# Designing a minibinder against an acyl carrier protein

The target is an acyl carrier protein from a Gammaproteobacteria bacterium.

Target sequence: MSQQIEDYIVTHIAERRGIAEGEVDRQADMFENGYIDSLAVFNMILLLEERFGVRLTEQTLVDPSIYTVHGLAATIGRQIAGT

Starting binder sequence: SGRLTESEREERVREAAEEFAELWDALQREKEEAIREAREAGASEEEIEEIRDQFERMGRLIQRFGRVLEEGGDEQLEAALKLLRN

This is the structural model for those sequences.
Amino acid sequence: MSQQIEDYIVTHIAERRGIAEGEVDRQADMFENGYIDSLAVFNMILLLEERFGVRLTEQTLVDPSIYTVHGLAATIGRQIAGT
Amino acid sequence: SGRLTESEREERVREAAEEFAELWDALQREKEEAIREAREAGASEEEIEEIRDQFERMGRLIQRFGRVLEEGGDEQLEAALKLLRN
Repeated sequence: MSQQIEDYIVTHIAERRGIAEGEVDRQADMFENGYIDSLAVFNMILLLEERFGVRLTEQTLVDPSIYTVHGLAATIGRQIAGT
Repeated sequence: SGRLTESEREERVREAAEEFAELWDALQREKEEAIREAREAGASEEEIEEIRDQFERMGRLIQRFGRVLEEGGDEQLEAALKLLRN
């Protein structure tokens, strides 16, 4: 499940940036690497909530773990498992 | 993250409000640009309304985030500022 979610996020970033999916470092901070800005991250979170049927808590939205592709996907995966 | 003095917390809240306002303004600009581009591409009014609905949902998500800024502790405030500033 997390891998499927990671792949979805990577596809979104790659399309937005015009780069190959393999160029996306899933462990790197997405903001520091210029993959995404603040408005774009909220759009992606909305897409993930709708795509995977989850609703992130306010505390989760400020958790540093969501700054990486891997961490965001793991967070979504935990929410799915908890439903 | 360390504990903030009352004065430091007030300054961080003010900064967060400014960054939130800038994010909100950016959302509105992106919405209008998306609608303009869709109309130029020949989108139907139904397609335009779908774009509006998407931006309204995103606006509500951003407002949920804003509640953390009002209700959270010092660590949540600092984390929120990092997100808002990117």

All structures and outcomes here are computed predictions, and none has been tested by experiment.

## Around the target's Leu39 and Phe42

Q: Binder Leu27, in helix 1, rests on target Leu39, and binder Ile62, in helix 2, on target Phe42. How does Leu27His + Ile62Met fare?

A: It comes out ahead in the prediction and becomes the working design. His27 only grazes target Leu39, while Met62 reaches both Leu39 and Phe42. Flexible methionine may cover this hydrophobic patch better, though neither edit is tested alone.

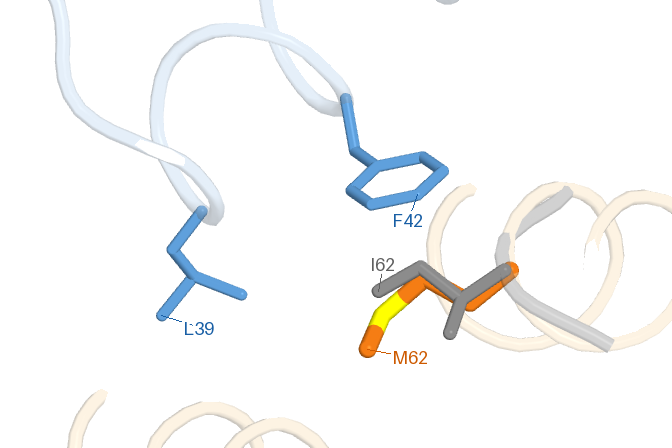
Ile62Met beside target Leu39 and Phe42, with the old side chain gray, the new one orange and target residues blue. Throughout, dashed lines are the polar contacts of just the one model drawn; the text goes by what most predictions agree on, which may be fewer bonds.

Q: Binder Leu23, in helix 1, packs against target Ser38, Leu39 and Phe42. Binder Arg57, in helix 2, lies on target Leu46 and forms a salt bridge with Glu50, while binder Arg85 brushes target Ser38. What about Leu23Tyr + Arg57Leu + Arg85Ala?

A: The mutant falls far behind in the prediction and is dropped. It has no reliable bound arrangement. Crowding by tyrosine or loss of the salt bridge could be responsible, but the edits cannot be separated.

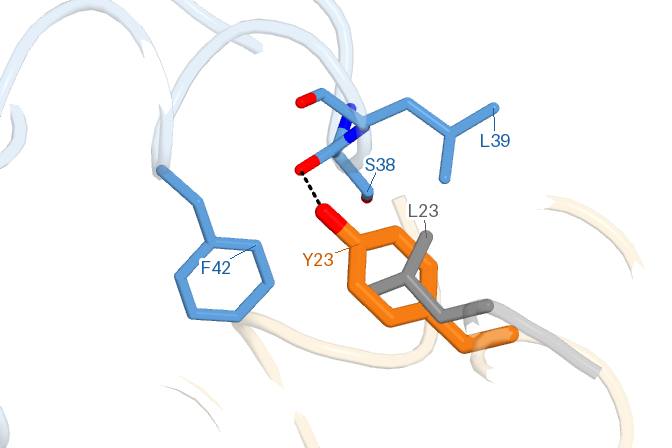
Leu23Tyr with target Ser38, Leu39 and Phe42.

Q: Binder Leu61, in helix 2, sits against target Phe42, Ile45, Leu46 and the target's own Leu61. What does Leu61Tyr do?

A: It lands far behind in the prediction and is discarded. Tyrosine hydrogen-bonds to the backbone of target Leu56 and Thr57 but leaves Leu46. New polar contacts form elsewhere, yet binder Leu23 comes off target Phe42, and binder Arg57 stops packing on target Leu46 and Glu50. The larger ring probably shifts the binder, costing more in fit than the new bonds repay.

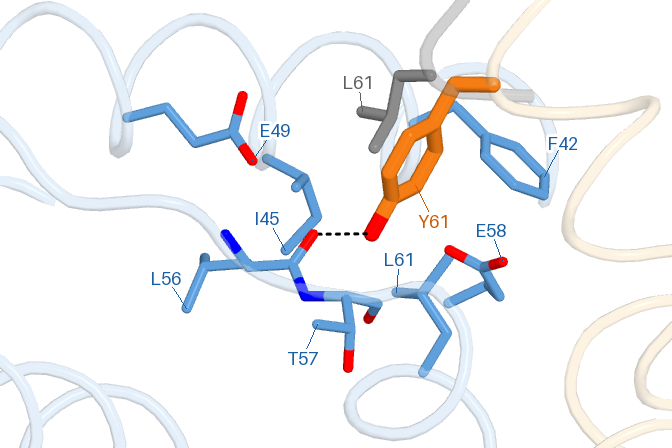
Leu61Tyr among target Phe42, Ile45, Glu49, Leu56, Thr57, Glu58 and Leu61.

## Charged side chains at the rim

Q: Binder Lys82, in helix 3, pairs with target Asp29 and leans on Tyr67. How does Lys82Arg compare?

A: The prediction puts it level, so lysine stays. Arginine keeps the charge but loses the salt bridge and hardly meets target Tyr67, suggesting that these contacts contribute little.

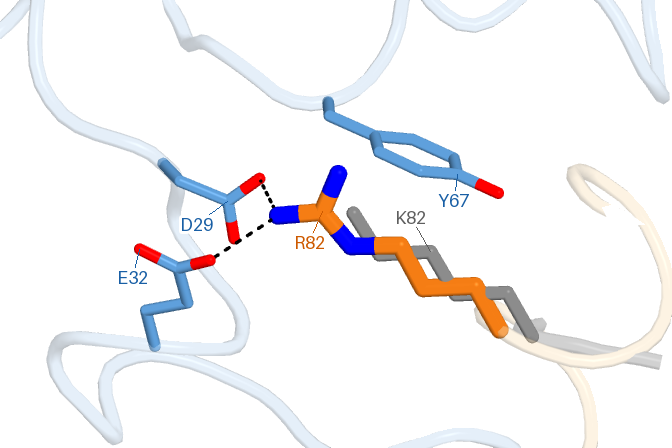
Lys82Arg near target Asp29, Glu32 and Tyr67.

Q: Binder Glu30, in helix 1, lies against target Leu39. What happens with Glu30Leu?

A: The mutant roughly ties in the prediction and is not kept. Leu30 only skims target Leu39, and binder Arg57 no longer packs on target Glu50. A hydrophobic side chain probably gains little where it buries so little surface.

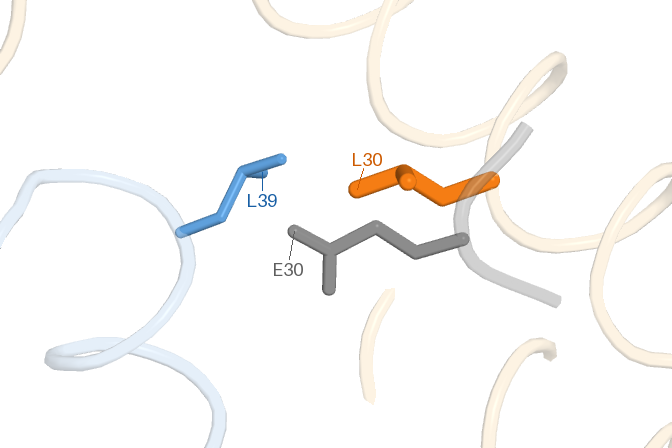
Glu30Leu next to target Leu39.

## Along the target helix from Ser38 to Asn43

Q: In binder helix 2, Gln54 hydrogen-bonds to target Asn43, and Met58 covers target Leu39, Phe42 and Asn43. Where does Gln54His + Met58Tyr end up?

A: Far behind in the prediction, so the working design stands. No dependable placement on the target emerges. Histidine may miss the hydrogen bond, or tyrosine may be too bulky for methionine's space; either or both could matter.

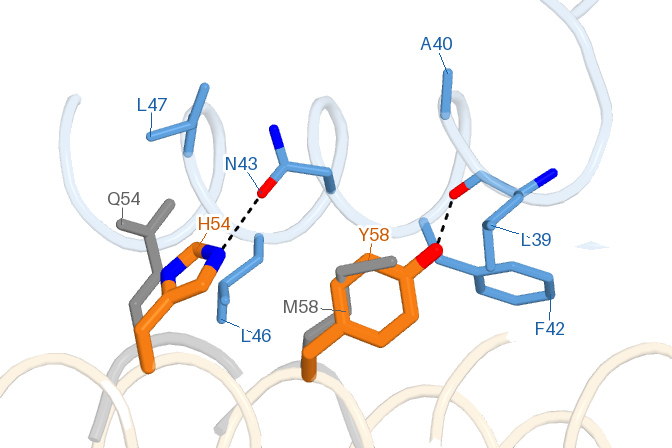
Gln54His + Met58Tyr facing target Leu39, Ala40, Phe42, Asn43, Leu46 and Leu47.

Q: Binder Leu23 still nestles against target Ser38, Leu39 and Phe42. What is the effect of Leu23Gly?

A: This mutant comes out far behind in the prediction and is set aside. Its position on the target is uncertain. Glycine removes the packing side chain and tends to loosen helices, and both effects plausibly contribute.

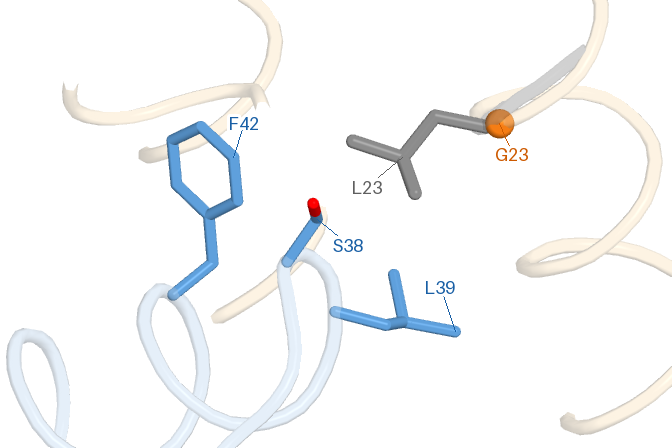
Leu23Gly laid onto the earlier design's pose, with target Ser38, Leu39 and Phe42.

Q: Asn86, at the binder's C-terminus, touches target Phe31 and makes a backbone hydrogen bond with Ser38. How does Asn86Gln do?

A: It moves ahead in the prediction and is carried forward. Glutamine, the same amide on a longer arm, makes the same contacts, so they do not explain the gain.

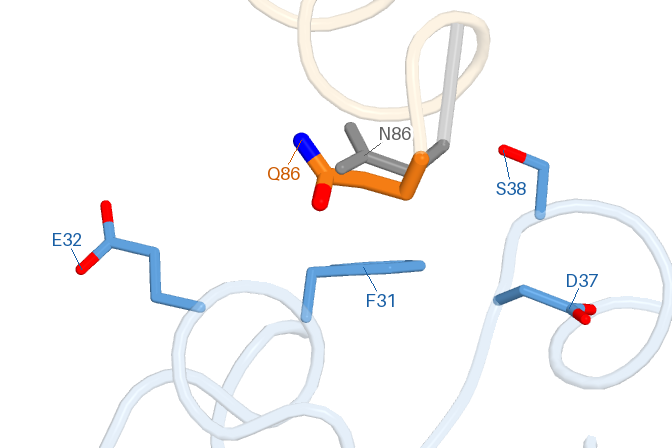
Asn86Gln near target Phe31, Glu32, Asp37 and Ser38.

Q: What if binder Leu23, packed on target Ser38, Leu39 and Phe42, takes the edit Leu23His?

A: The prediction leaves it far behind, and leucine stays. Again no convincing complex forms. With the glycine result, this suggests that the site needs leucine's shape and hydrophobicity, which neither an absent side chain nor a polar ring supplies. The earlier tyrosine mutant fits that reading, though it carried other edits.

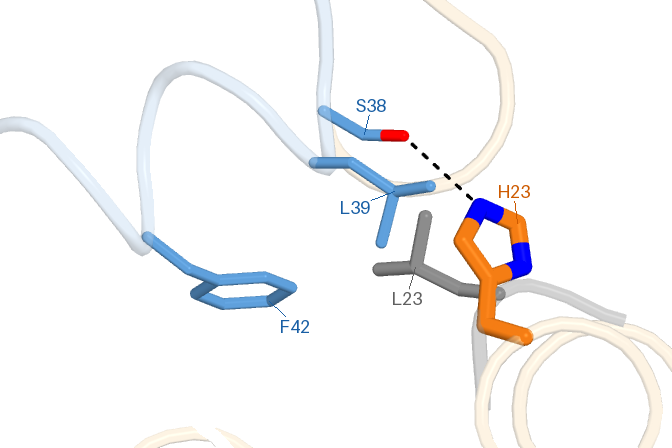
Leu23His with target Ser38, Leu39 and Phe42.

## Binder helix 3 and the target's Val62 and Tyr67

Q: Binder Ala79 touches target Val62 and makes a backbone hydrogen bond with Tyr67. Binder Leu83 packs on target Phe42 and Tyr67, with a backbone hydrogen bond to Ser38. What comes of Ala79Leu + Leu83Trp?

A: The pair comes out behind in the prediction and is not adopted. Leu79 adds target Pro64. Trp83 leaves target Tyr67 and spreads over Phe31, Val41, Phe42, Ile45, Leu61 and Ile66. More contact need not mean better fit: the added bulk, from either edit, may strain the way helix 3 sits.

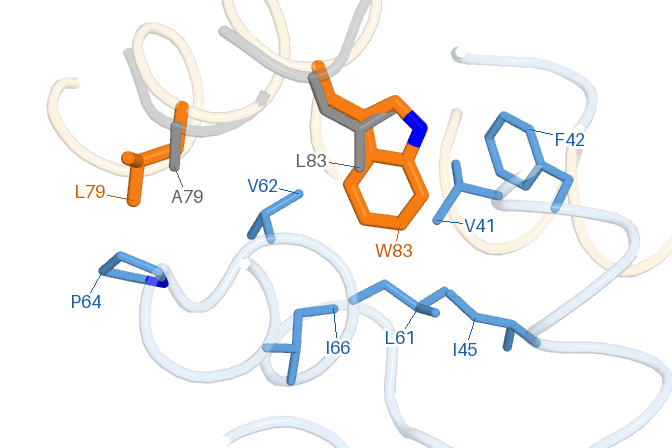
Ala79Leu + Leu83Trp amid target Val41, Phe42, Ile45, Leu61, Val62, Pro64 and Ile66.

Q: Binder Gln76 rests on target Val62. How does Gln76Met perform?

A: Coming out ahead in the prediction, it becomes the working design. Methionine keeps target Val62 and adds Gln59. Binder Leu83 also trades target Phe42 for Phe31 and gains a backbone hydrogen bond with Tyr67. A nonpolar side chain of similar length likely suits the valine better than an amide does.

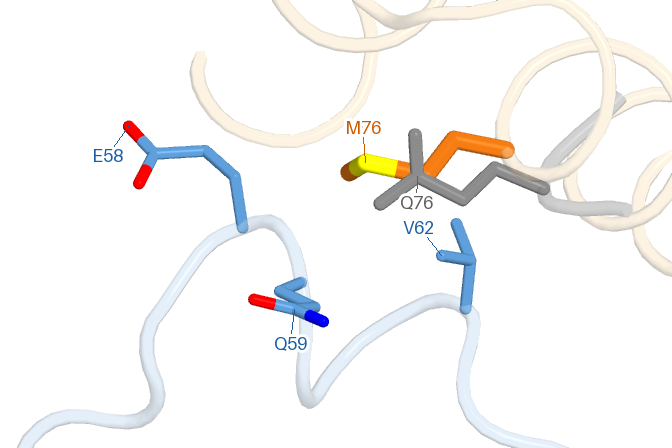
Gln76Met beside target Glu58, Gln59 and Val62.

Q: Binder Phe65, in helix 2, packs on target Phe42 and Val62, and binder Ala80 just reaches that valine. Binder Leu83 lies on target Phe31 and Tyr67, with backbone hydrogen bonds to Ser38 and Tyr67. What about Phe65Tyr + Ala80Arg + Leu83Ile?

A: The mutant drops far behind in the prediction, and none of its edits is kept. Tyr65 adds target Leu61, and Arg80 packs on target Val62 while binder Ala79 loses it. The backbone bond to target Tyr67 passes from binder position 83 to 79, and binder Lys82 pairs with target Glu32. Placing a hydroxyl and a charge against hydrophobic surface may be costly, but no single edit can be blamed.

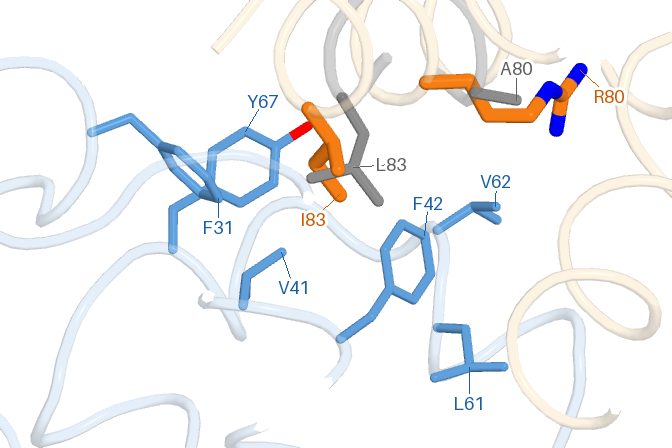
Ala80Arg + Leu83Ile with target Phe31, Val41, Phe42, Leu61, Val62 and Tyr67.

## The central helix and the periphery

Q: Binder Ser7, in helix 1, has no lasting target contact. Binder Met58 covers target Leu39, Phe42 and Asn43, and binder Ala79 touches target Val62. How does Ser7Glu + Met58Ile + Ala79Gly fare?

A: It pulls ahead in the prediction, and all three edits are carried forward. Glu7 stays clear of the target, Ile58 exchanges target Leu39 for Leu46, and Gly79 only brushes target Val62 and Tyr67. Binder Met76 gains target Glu58, while binder Leu61 loses target Leu61. Isoleucine may fit better, or glycine may let helix 3 settle; the credit cannot be assigned.

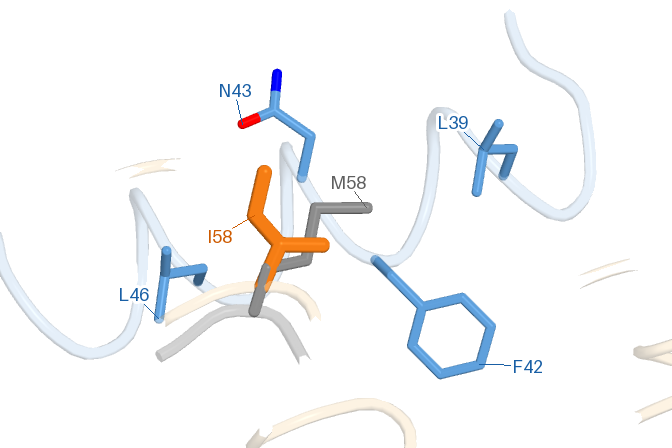
Met58Ile against target Leu39, Phe42, Asn43 and Leu46.

Q: Binder Ile35, in helix 1, makes no persistent contact with the target. What does Ile35Val do?

A: It comes out even in the prediction, and isoleucine remains. Valine makes no steady contact either, so the interface probably feels little of this small trim.

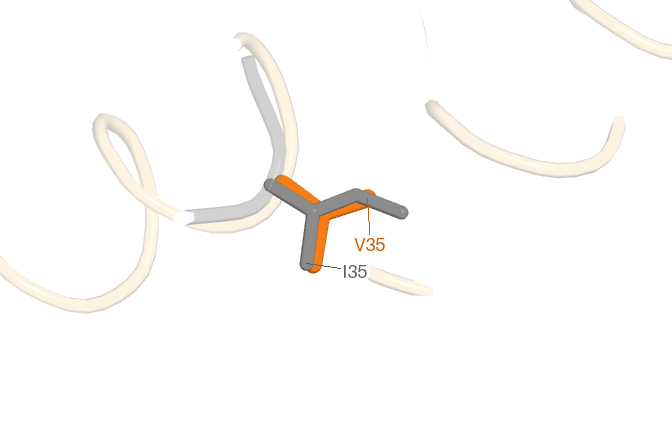
Ile35Val, with no target residue close enough to draw.

Q: Binder Lys82 now rests on target Tyr67 without a salt bridge. What happens with Lys82Gln?

A: Neither ahead nor behind in the prediction, it is not taken up. Glutamine keeps the contact with target Tyr67, so the positive charge seems dispensable.

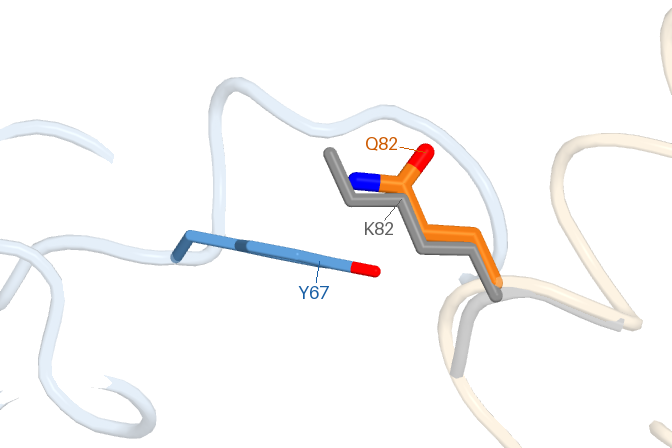
Lys82Gln beside target Tyr67.

Q: Binder Gly2, in the N-terminal loop, has no stable target contact, and binder Lys82 leans on target Tyr67. How does Gly2Val + Lys82Gln compare?

A: The prediction is about level, and the working design is unchanged. Val2 forms no lasting contact, and Gln82 again rests on target Tyr67. Since Lys82Gln alone is neutral, Gly2Val appears to be so too.

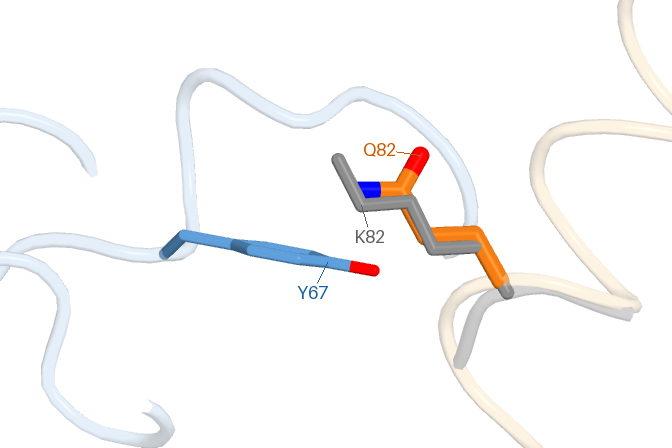
Lys82Gln, from the double mutant, next to target Tyr67.

## What this target wants from a binder

The best design carries Ser7Glu + Leu27His + Met58Ile + Ile62Met + Gln76Met + Ala79Gly + Asn86Gln. It comes out far ahead of the start in the prediction, with a confidently modelled interface.

Final binder sequence: SGRLTEEEREERVREAAEEFAELWDAHQREKEEAIREAREAGASEEEIEEIRDQFERIGRLMQRFGRVLEEGGDEMLEGALKLLRQ

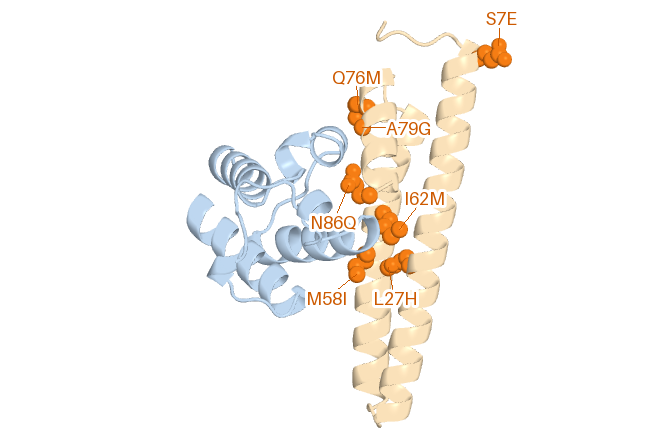
The whole final complex, with the target pale blue, the binder pale orange and side chains that differ from the start as orange spheres.

The predictions favor close-fitting nonpolar side chains around target Leu39, Phe42, Ile45 and Leu46. Binder Leu23 and Leu61 have the clearest support from single edits, and Ile58, Met62 and Phe65 complete the patch. On target Val62, they favor methionine over glutamine at binder position 76.

Toward the binder's C-terminus, the favored design keeps Leu83 on target Phe31 and Tyr67, with Gln86 preferred to asparagine beside target Ser38. It also retains polar links from binder Gln54, Arg57 and Arg64 to target Asn43, Glu50 and Glu49 respectively, although none is tested alone. Binder positions 2, 30, 35 and 82 tolerate the edits tried.

The predictions disfavor glycine or histidine at binder position 23 and tyrosine at 61. Combinations that put large rings at 23, 58 or 83, or a hydroxyl at 65 with a charge at 80, also fall behind. Overall, they favor a snug hydrophobic fit over extra bulk or added polar groups in the core.